# Side-chain swaps in a nanobody against tbc-8

The target is Rab GTPase-activating protein tbc-8 from Caenorhabditis elegans.

Target sequence: INTKEVRRMAWPYLLGLFEWNESPESRLEQFTSQYWQDIEEWRVLEAEVRRRDEEAFRAARARKAASPVREESCDVFEDPNEPTCSQHYDRENLITLFRANLHRIDKDVERCDRNLMFFSNKDNLESLRRVMYTYVRRNLEEGYTQGMCDLLAPLLVTFEDEALTLECFSLLMLRQRGKFPQRPGMSKCLLNLRSLIQVVDPQIYALISDIDYAQALSFAFRWFLLDFKRELSYECTYKVWEVIWAAQ

Starting nanobody, numbered sequentially along the chain: EVQLVESGGRLVRTGGSLRLSCAASGFTLDYYAMGWFRQAPGKEREVVAAISRSGDSTWHADFVKGRFTISRDNAKNTVYLQMNSLKPEDTAVYYCAADFTYGELWDSPSEYDYWGQGTQVTVSS

The predicted pose of the binder on its target:
């Protein structure tokens, strides 16, 4: 049995993209068409970001040659902590915000899942980048948070379809935001996750049993980053995710 | 595995030319500004040349200006340093390095994320 093919078919339904009685072909075509349109739109913005990166490169080197003065203007790690502008009609603010997010994405994509053969292929890294750029462009007020690429990567490996990956990732992110913080005490999702880990991998359960619940959920979403010495670790992670998704 | 590997360093005579290459594996150079550094025995590592991620902008230290040319080929995931009119003072270990941050300290080794192992260039009189 090809587990990847089964997951490719089942994960969109488990995530709630499709209803169980639904035949998705026309919606898949719509997702792909919209994805292409979104790419064409942000490629214009990306071109301007690249132009500004060139200007920053030249300016920093010119200042060093003439008058070496240290400035924060070259700090690409700066939060998009620009004075918040909820309005996006100002193109300068849009480009500045997008630039900060693209720099964060590029760095994380470069480091994402390097041990997987799938990402040794440069084209697959570019696919990951395109999907993440598109997601962040749709959700610019949220912006890029470190580690999002680690959640996106398994979806892309499974689906090998950028548009489908984007739609499923968007639903995954909505679930993640809706689960934190919910009540004083323990979240149902954290309890379900911990119980699943106990059944699936008791050795990992022993490692995480003393972690508080907010930290445990963060650990669950980044679990596979810590140690991928075996194929079984990836498989266990996917099984945990499937149970969480089905519990909705 | 992430690696930068320099090659092309050798013994050449004064006035000669040499081309250094730096190939990346395990990551894509497309997203990095790149630099060449050199370190002579007993001296601190110093920046020689730098190139933007697209290759459209370059910088060269005054002591090599007109003689050395940095270039890149992102399709081959490789950065080059063409070295002409070599002098004995150019004798050093040459390193390539990748800088993602675009920081103000781009001439400091601490700014760079990845480094090669170095290649020896020796210029004899």
């Amino acid at each position: 049995i090809n587990t990847k093919e089964v997951r490719r078919m089942a994960w969109p339904y488990l995530l709630g993209l499709f209803e169980w009685n639904e035949s998705p072909e026309s919606r898949l075509e719509q997702f792909t068409s919209q994805y292409w349109q979104d790419i064409e739109e942000w490629r214009v913005l990306e071109a301007e970001v690249r132009r500004r990166d060139e200007e920053a490169f030249r300016a920093a080197r010119a200042r060093k040659a003439a008058s070496p003065v240290r400035e924060e203007s070259c700090d690409v790690f700066e939060d998009p902590n620009e004075p918040t502008c909820s309005q996006h009609y100002d193109r300068e603010n849009l480009i500045t915000l997008f630039r900060a997010n693209l720099h964060r994405i590029d760095k994380d994509v470069e480091r994402c899942d390097r041990n997987l053969m799938f990402f040794s292929n440069k084209d697959n890294l570019e696919s990951l980048r395109r999907v993440m750029y598109t997601y962040v462009r749709r959700n610019l007020e949220e912006g890029y948070t470190q580690g999002m690429c680690d959640l996106l990567a398994p979806l892309l490996v499974t689906f090998e379809d950028e548009a489908l990956t984007l739609e499923c990732f968007s639903l995954l992110m909505l679930r993640q935001r809706g689960k934190f913080p919910q009540r004083p005490g323990m979240s149902k999702c954290l309890l379900n996750l911990r119980s699943l880990i106990q059944v699936v991998d008791p050795q990992i359960y022993a490692l995480i049993s003393d972690i508080d619940y907010a930290q445990a959920l963060s650990f669950a979403f980044r679990w596979f980053l810590l140690d991928f010495k075996r194929e079984l670790s990836y498989e266990c992670t996917y099984k945990v995710w499937e149970v969480i998704w089905a519990a909705q | 595995e992430v690696q930068l590997v320099e090659s092309g360093g050798r013994l050449v005579r004064t006035g000669g030319s040499l081309r250094l290459s730096c190939a990346a594996s395990g990551f894509t150079l497309d997203y990095y500004a790149m630099g060449w550094f050199r370190q002579a025995p007993g001296k601190e590592r110093e920046v020689v040349a730098a190139i933007s991620r697209s290759g459209d902008s370059t910088w060269h230290a005054d002591f090599v200006k007109g003689r050395f040319t940095i270039s890149r080929d992102n399709a081959k995931n490789t950065v080059y340093l063409q070295m002409n009119s070599l002098k004995p003072e150019d004798t050093a270990v040459y390193y390539c390095a990748a800088d993602f941050t675009y920081g103000e300290l781009w001439d400091s080794p601490s700014e760079y994320d990845y480094w090669g192992q170095g290649t020896q260039v020796t210029v004899s009189s």

Every structure and binding effect described here is computed rather than measured.

1. What does Y31W+R53W do, given that the binder's Y31 hydrogen-bonds to target E126 and R129 and its R53 forms a salt bridge with target D106? Predicted affinity is far lower than for the starting design. No reliable binding pose emerges, so neither swap can be singled out.

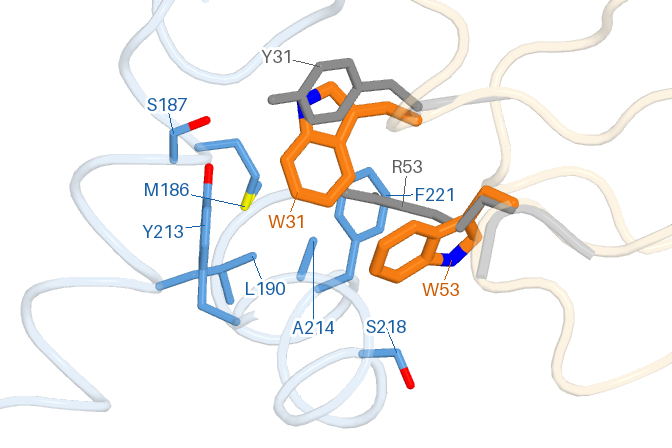
Y31W+R53W near target L190, Y213 and F221, with the old binder overlaid on the new pose (old side chains gray, new orange, target residues blue). Here and below, any dashes link polar atoms that lie close in one sampled model; only those that persist from model to model count as bonds in the text.

2. How does S52F+Y102N fare, when S52 in CDR2 hydrogen-bonds to target E54 beside F57, and Y102 in CDR3 rests against target D53? It comes out far behind in the prediction, with no dependable placement. Phenylalanine cannot make serine's hydrogen bond and asparagine lacks tyrosine's ring; either loss might matter.

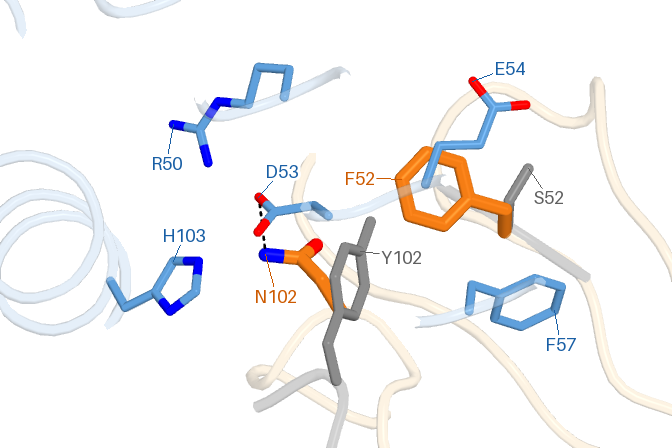
S52F+Y102N near target D53, E54 and F57, with the old binder overlaid on the new pose.

3. What follows from T28R+F100E+T101S, where T28 in CDR1 touches target E110 and K122, F100 in CDR3 meets target D106 and K107, and T101 has no lasting contact? The candidate underperforms in silico. Its pose is too uncertain to suggest why, and the starting design stays.

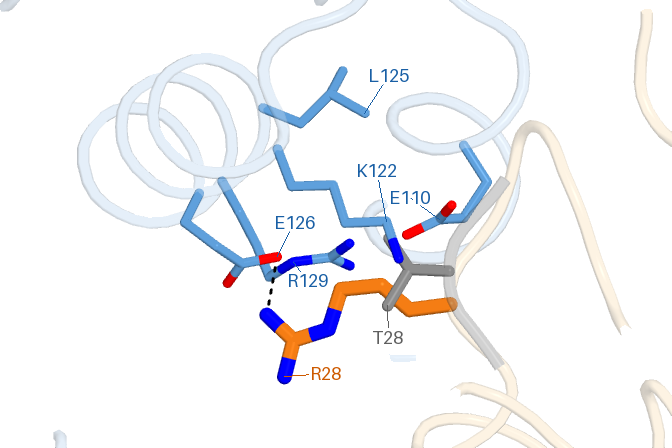
T28R with target E110, K122, E126 and R129.

4. What about Y31W alone, replacing the CDR1 tyrosine that lies against target D106 and R129 and hydrogen-bonds to E126 and R129? It is slightly favored by the calculation and becomes the best design so far. Tryptophan keeps the packing without the hydrogen bonds, and binder D113 gains a salt bridge to target R111. A broad ring may serve here at least as well as a hydroxyl.

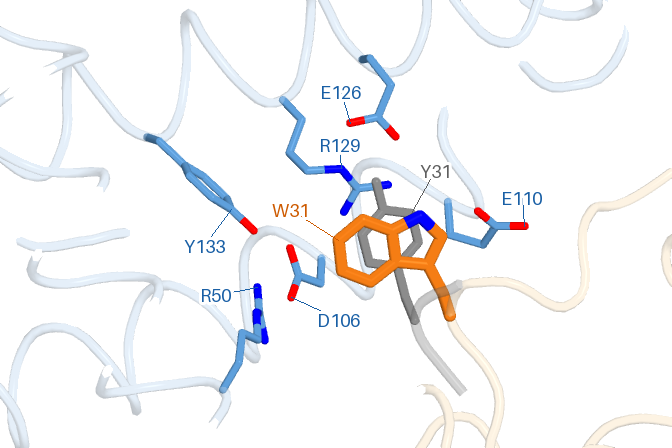
Y31W with target D106, E126 and R129.

5. How does Y102V compare, putting a small branched side chain where tyrosine meets target D53 and H103? It is expected to reduce affinity and is dropped. Valine touches both residues, but despite some new contacts elsewhere, the salt bridges to target K64 and R111 disappear. The ring may help position the rest of CDR3.

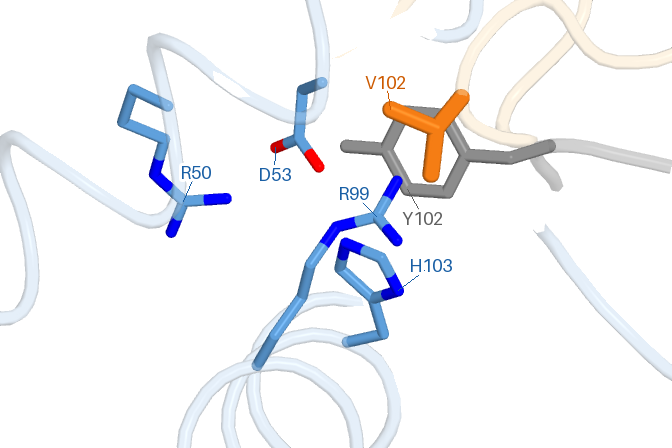
Y102V with target D53, R99 and H103.

6. What happens with W106F, which shrinks the CDR3 ring lying on target A60 and R61? The calculation strongly disfavors it and finds no convincing pose. In this version of the loop, tryptophan's larger surface may be needed to hold the binder against the helix.

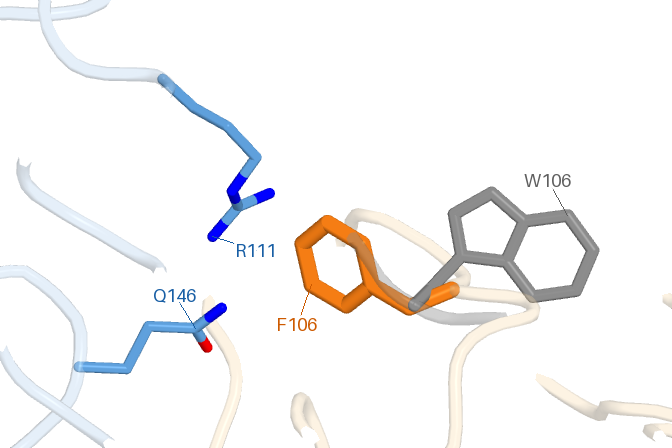
W106F near target R111 and Q146, with the old binder overlaid on the new pose.

7. Where does T28R+W106L land, changing the binder's contact with target K122 along with the ring on target A60 and R61? It falls far behind in the prediction, without a settled pose. Losing the aromatic ring is a plausible cause, though T28R could contribute.

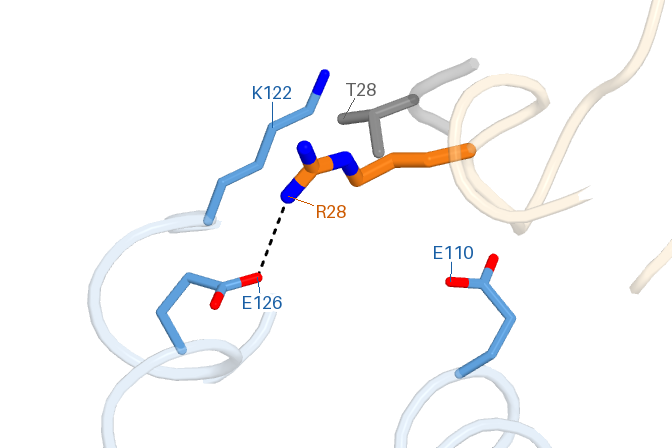
T28R with target E110, K122 and E126.

8. What is the effect of T101S, which removes a methyl group from a CDR3 residue with no regular target partner? Predicted affinity is much lower, and the binder cannot be placed reliably. Contacts do not explain this; the shape of this particular loop may be involved.

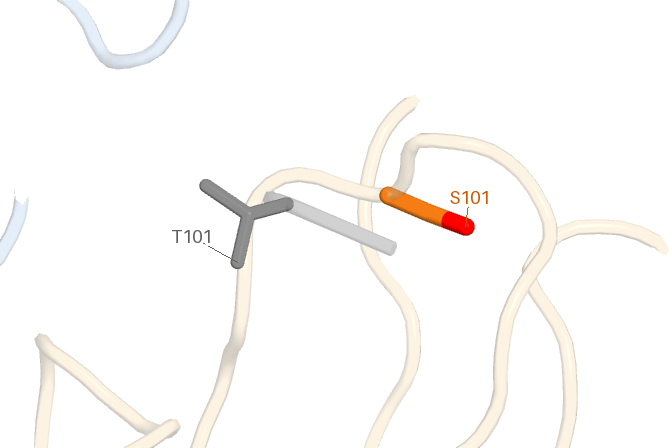
T101S, with the old binder overlaid on the new pose and no target residue within drawing range.

9. How does W106L+D107Y do, when W106 covers target A60 and R61 and D107 forms a salt bridge with target K64? It underperforms by a wide margin in silico, so the Y31W design stays. There is no trustworthy pose to inspect, but replacing neighboring contacts together may loosen this end of CDR3.

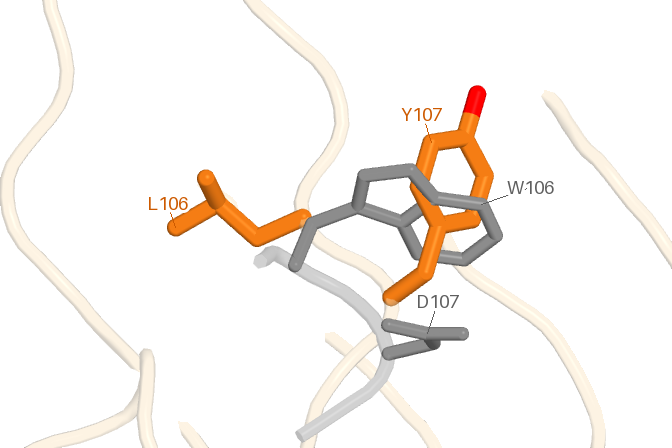
W106L+D107Y, with the old binder overlaid on the new pose and no target residue within drawing range.

10. What comes of T28R+R53W+T101D+L105D, where T28 touches target K122, R53 sits near the like-charged target R50, and the two CDR3 residues have no steady partners? The candidate comes out ahead in the prediction, and all four swaps carry forward. R28 forms a salt bridge with target E126, and D101 with target K107, while D105 stays free. W53 lies against target R50 and hydrogen-bonds to its backbone and to E54. Replacing repulsion with packing and pairing opposite charges probably help, though no swap is isolated.

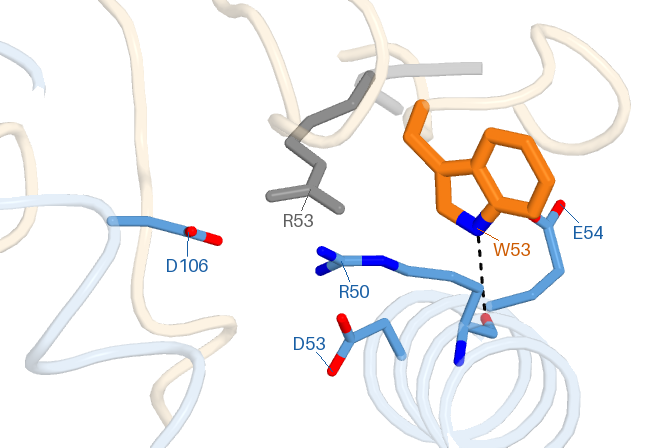
R53W with target R50, D53, E54 and D106.

11. What does F27N+S52L+D56H+Y114T bring, given that F27 and Y114 touch target E110, S52 hydrogen-bonds to target E54, and D56 sits near that same acid? It is expected to reduce affinity sharply and is discarded. The pose is unresolved, but both candidates that enlarge S52 fare poorly, hinting that the site suits a small hydrogen-bonding residue.

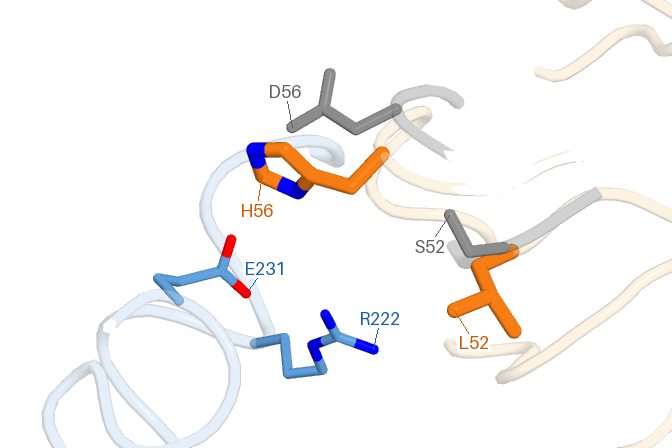
S52L+D56H near target R222 and E231, with the old binder overlaid on the new pose.

12. How about L29F+D101S+W106F+D107Y+S108T, when D101 and D107 pair with target K107 and K64, W106 spans target A60, R61 and K64, and L29 and S108 lack stable contacts? It outperforms the best design so far in silico and replaces it. F106 now meets target F57, A60 and R61, and Y107 covers target A60 and K64; the other three have no steady partners. The two rings may share the surface that tryptophan covered, offsetting the lost salt bridges. Both F106 and S101 were strongly disfavored as single swaps, so their effects seem to depend on the surrounding sequence.

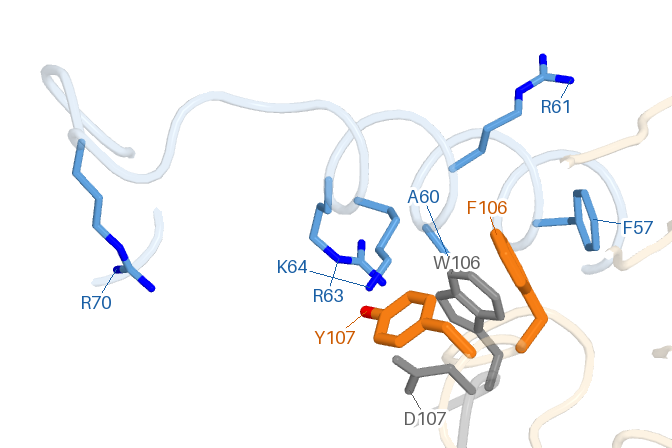
W106F+D107Y with target F57, A60, R61 and K64.

13. What results from A50S+E111A, where A50 in CDR2 touches target F57 and E111 in CDR3 has no consistent contact? Predicted affinity is about the same, and the swaps are not kept. S50 retains the F57 contact and hydrogen-bonds to target R61, but the pose shifts and binder T58 loses its own bond to R61. Gains and losses may cancel.

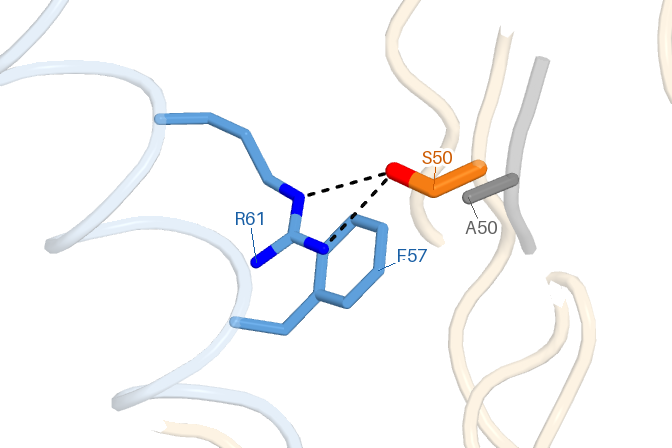
A50S with target F57 and R61.

14. How does the calculation treat F63S+A98R+S101Q, which alters one framework and two CDR3 residues, none in steady contact with the target? It comes out roughly level and is not adopted. R98 forms a salt bridge with target E110, while S63 and Q101 find no partner and binder Y102 loses contact with target D53. A new charge pair does not guarantee a net gain.

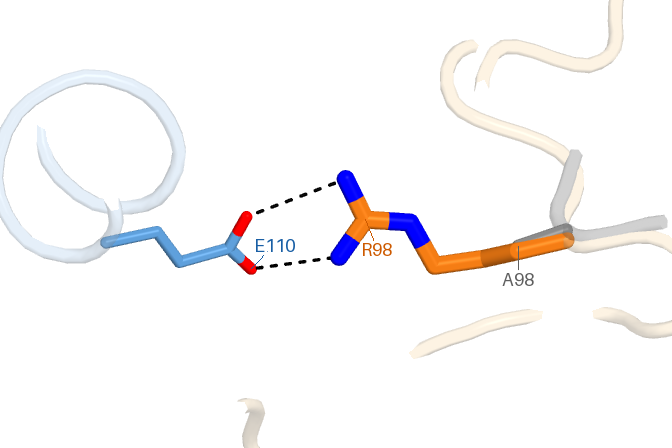
A98R with target E110.

15. What does A33S+E111A do, adding a hydroxyl where CDR1 meets target F57 and removing the binder's unpaired E111 charge? The prediction hardly moves, and neither swap is retained. S33 touches F57 as alanine did and A111 stays free, suggesting that either small residue fits beside the target's ring.

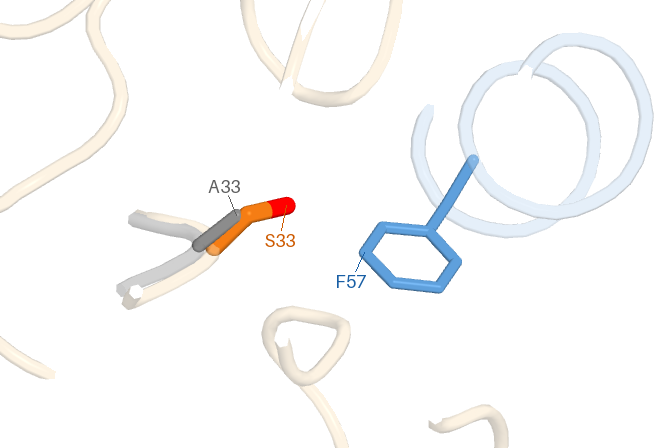
A33S with target F57.

16. Where does H60Y+A98R+F100E stand, given that framework H60 and CDR3 A98 have no stable partners and F100 leans on target K107? It is expected to enhance affinity slightly and is kept. R98 again pairs with target E110, E100 makes a salt bridge and a backbone hydrogen bond with target K107, and Y60 makes no lasting contact. Matching the helix's neighboring charges is a likely reason, although the swaps' shares cannot be separated.

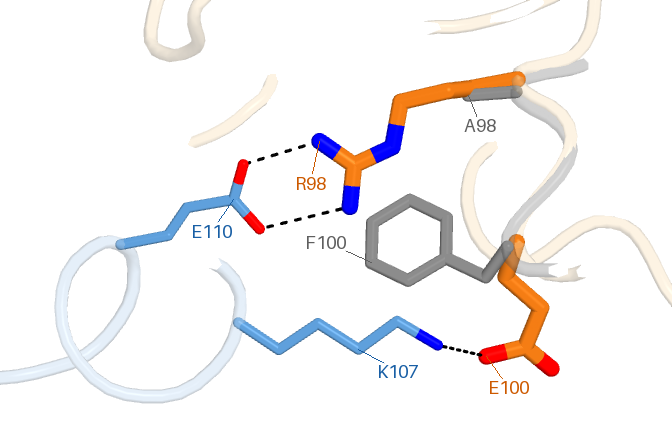
A98R+F100E with target K107 and E110.

Candidate 16 is the best overall, with far higher predicted affinity than the start and a confidently modelled interface. It accumulates the swaps of candidates 4, 10, 12 and 16, ending with serine at position 101.

Final sequence: EVQLVESGGRLVRTGGSLRLSCAASGFRFDWYAMGWFRQAPGKEREVVAAISWSGDSTWYADFVKGRFTISRDNAKNTVYLQMNSLKPEDTAVYYCARDESYGEDFYTPSEYDYWGQGTQVTVSS

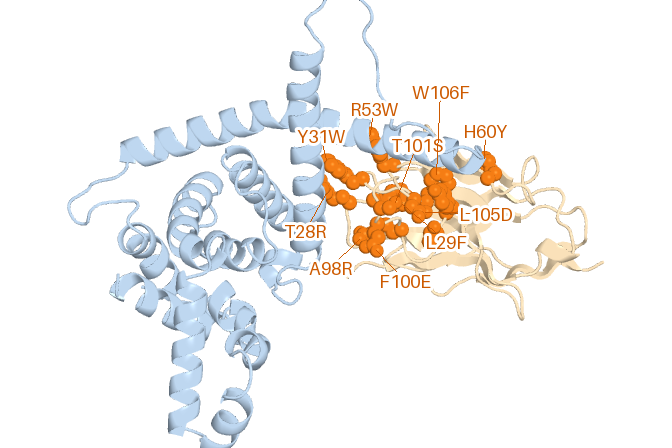
The whole final complex, with the target pale blue, the binder pale orange and side chains that differ from the start as orange spheres.

The predictions favor a binder that lays aromatic side chains along the target helix from E46 to K64. Binder W31 and W53 meet target R50, Y102 lies between target D53 and H103, and W59, F106 and Y107 cover the stretch from target F57 to K64. Small residues suit the center: A33 and A50 against target F57, and serines 52, 54 and 57 hydrogen-bonded to target E54. Around these, the predictions favor complementary charges, with binder R28, D30, R98, E100 and E104 paired to target D106, R50, E110, K107 and R99, respectively.

They argue against valine at binder position 102 and, more tentatively because other swaps came along, against bulk at 52, leucine at 106 and a positive charge at 53 beside target R50. Positions 101 and 106 are best judged together with the rest of the binder, since residues disfavored there as single swaps appear in the most favored design.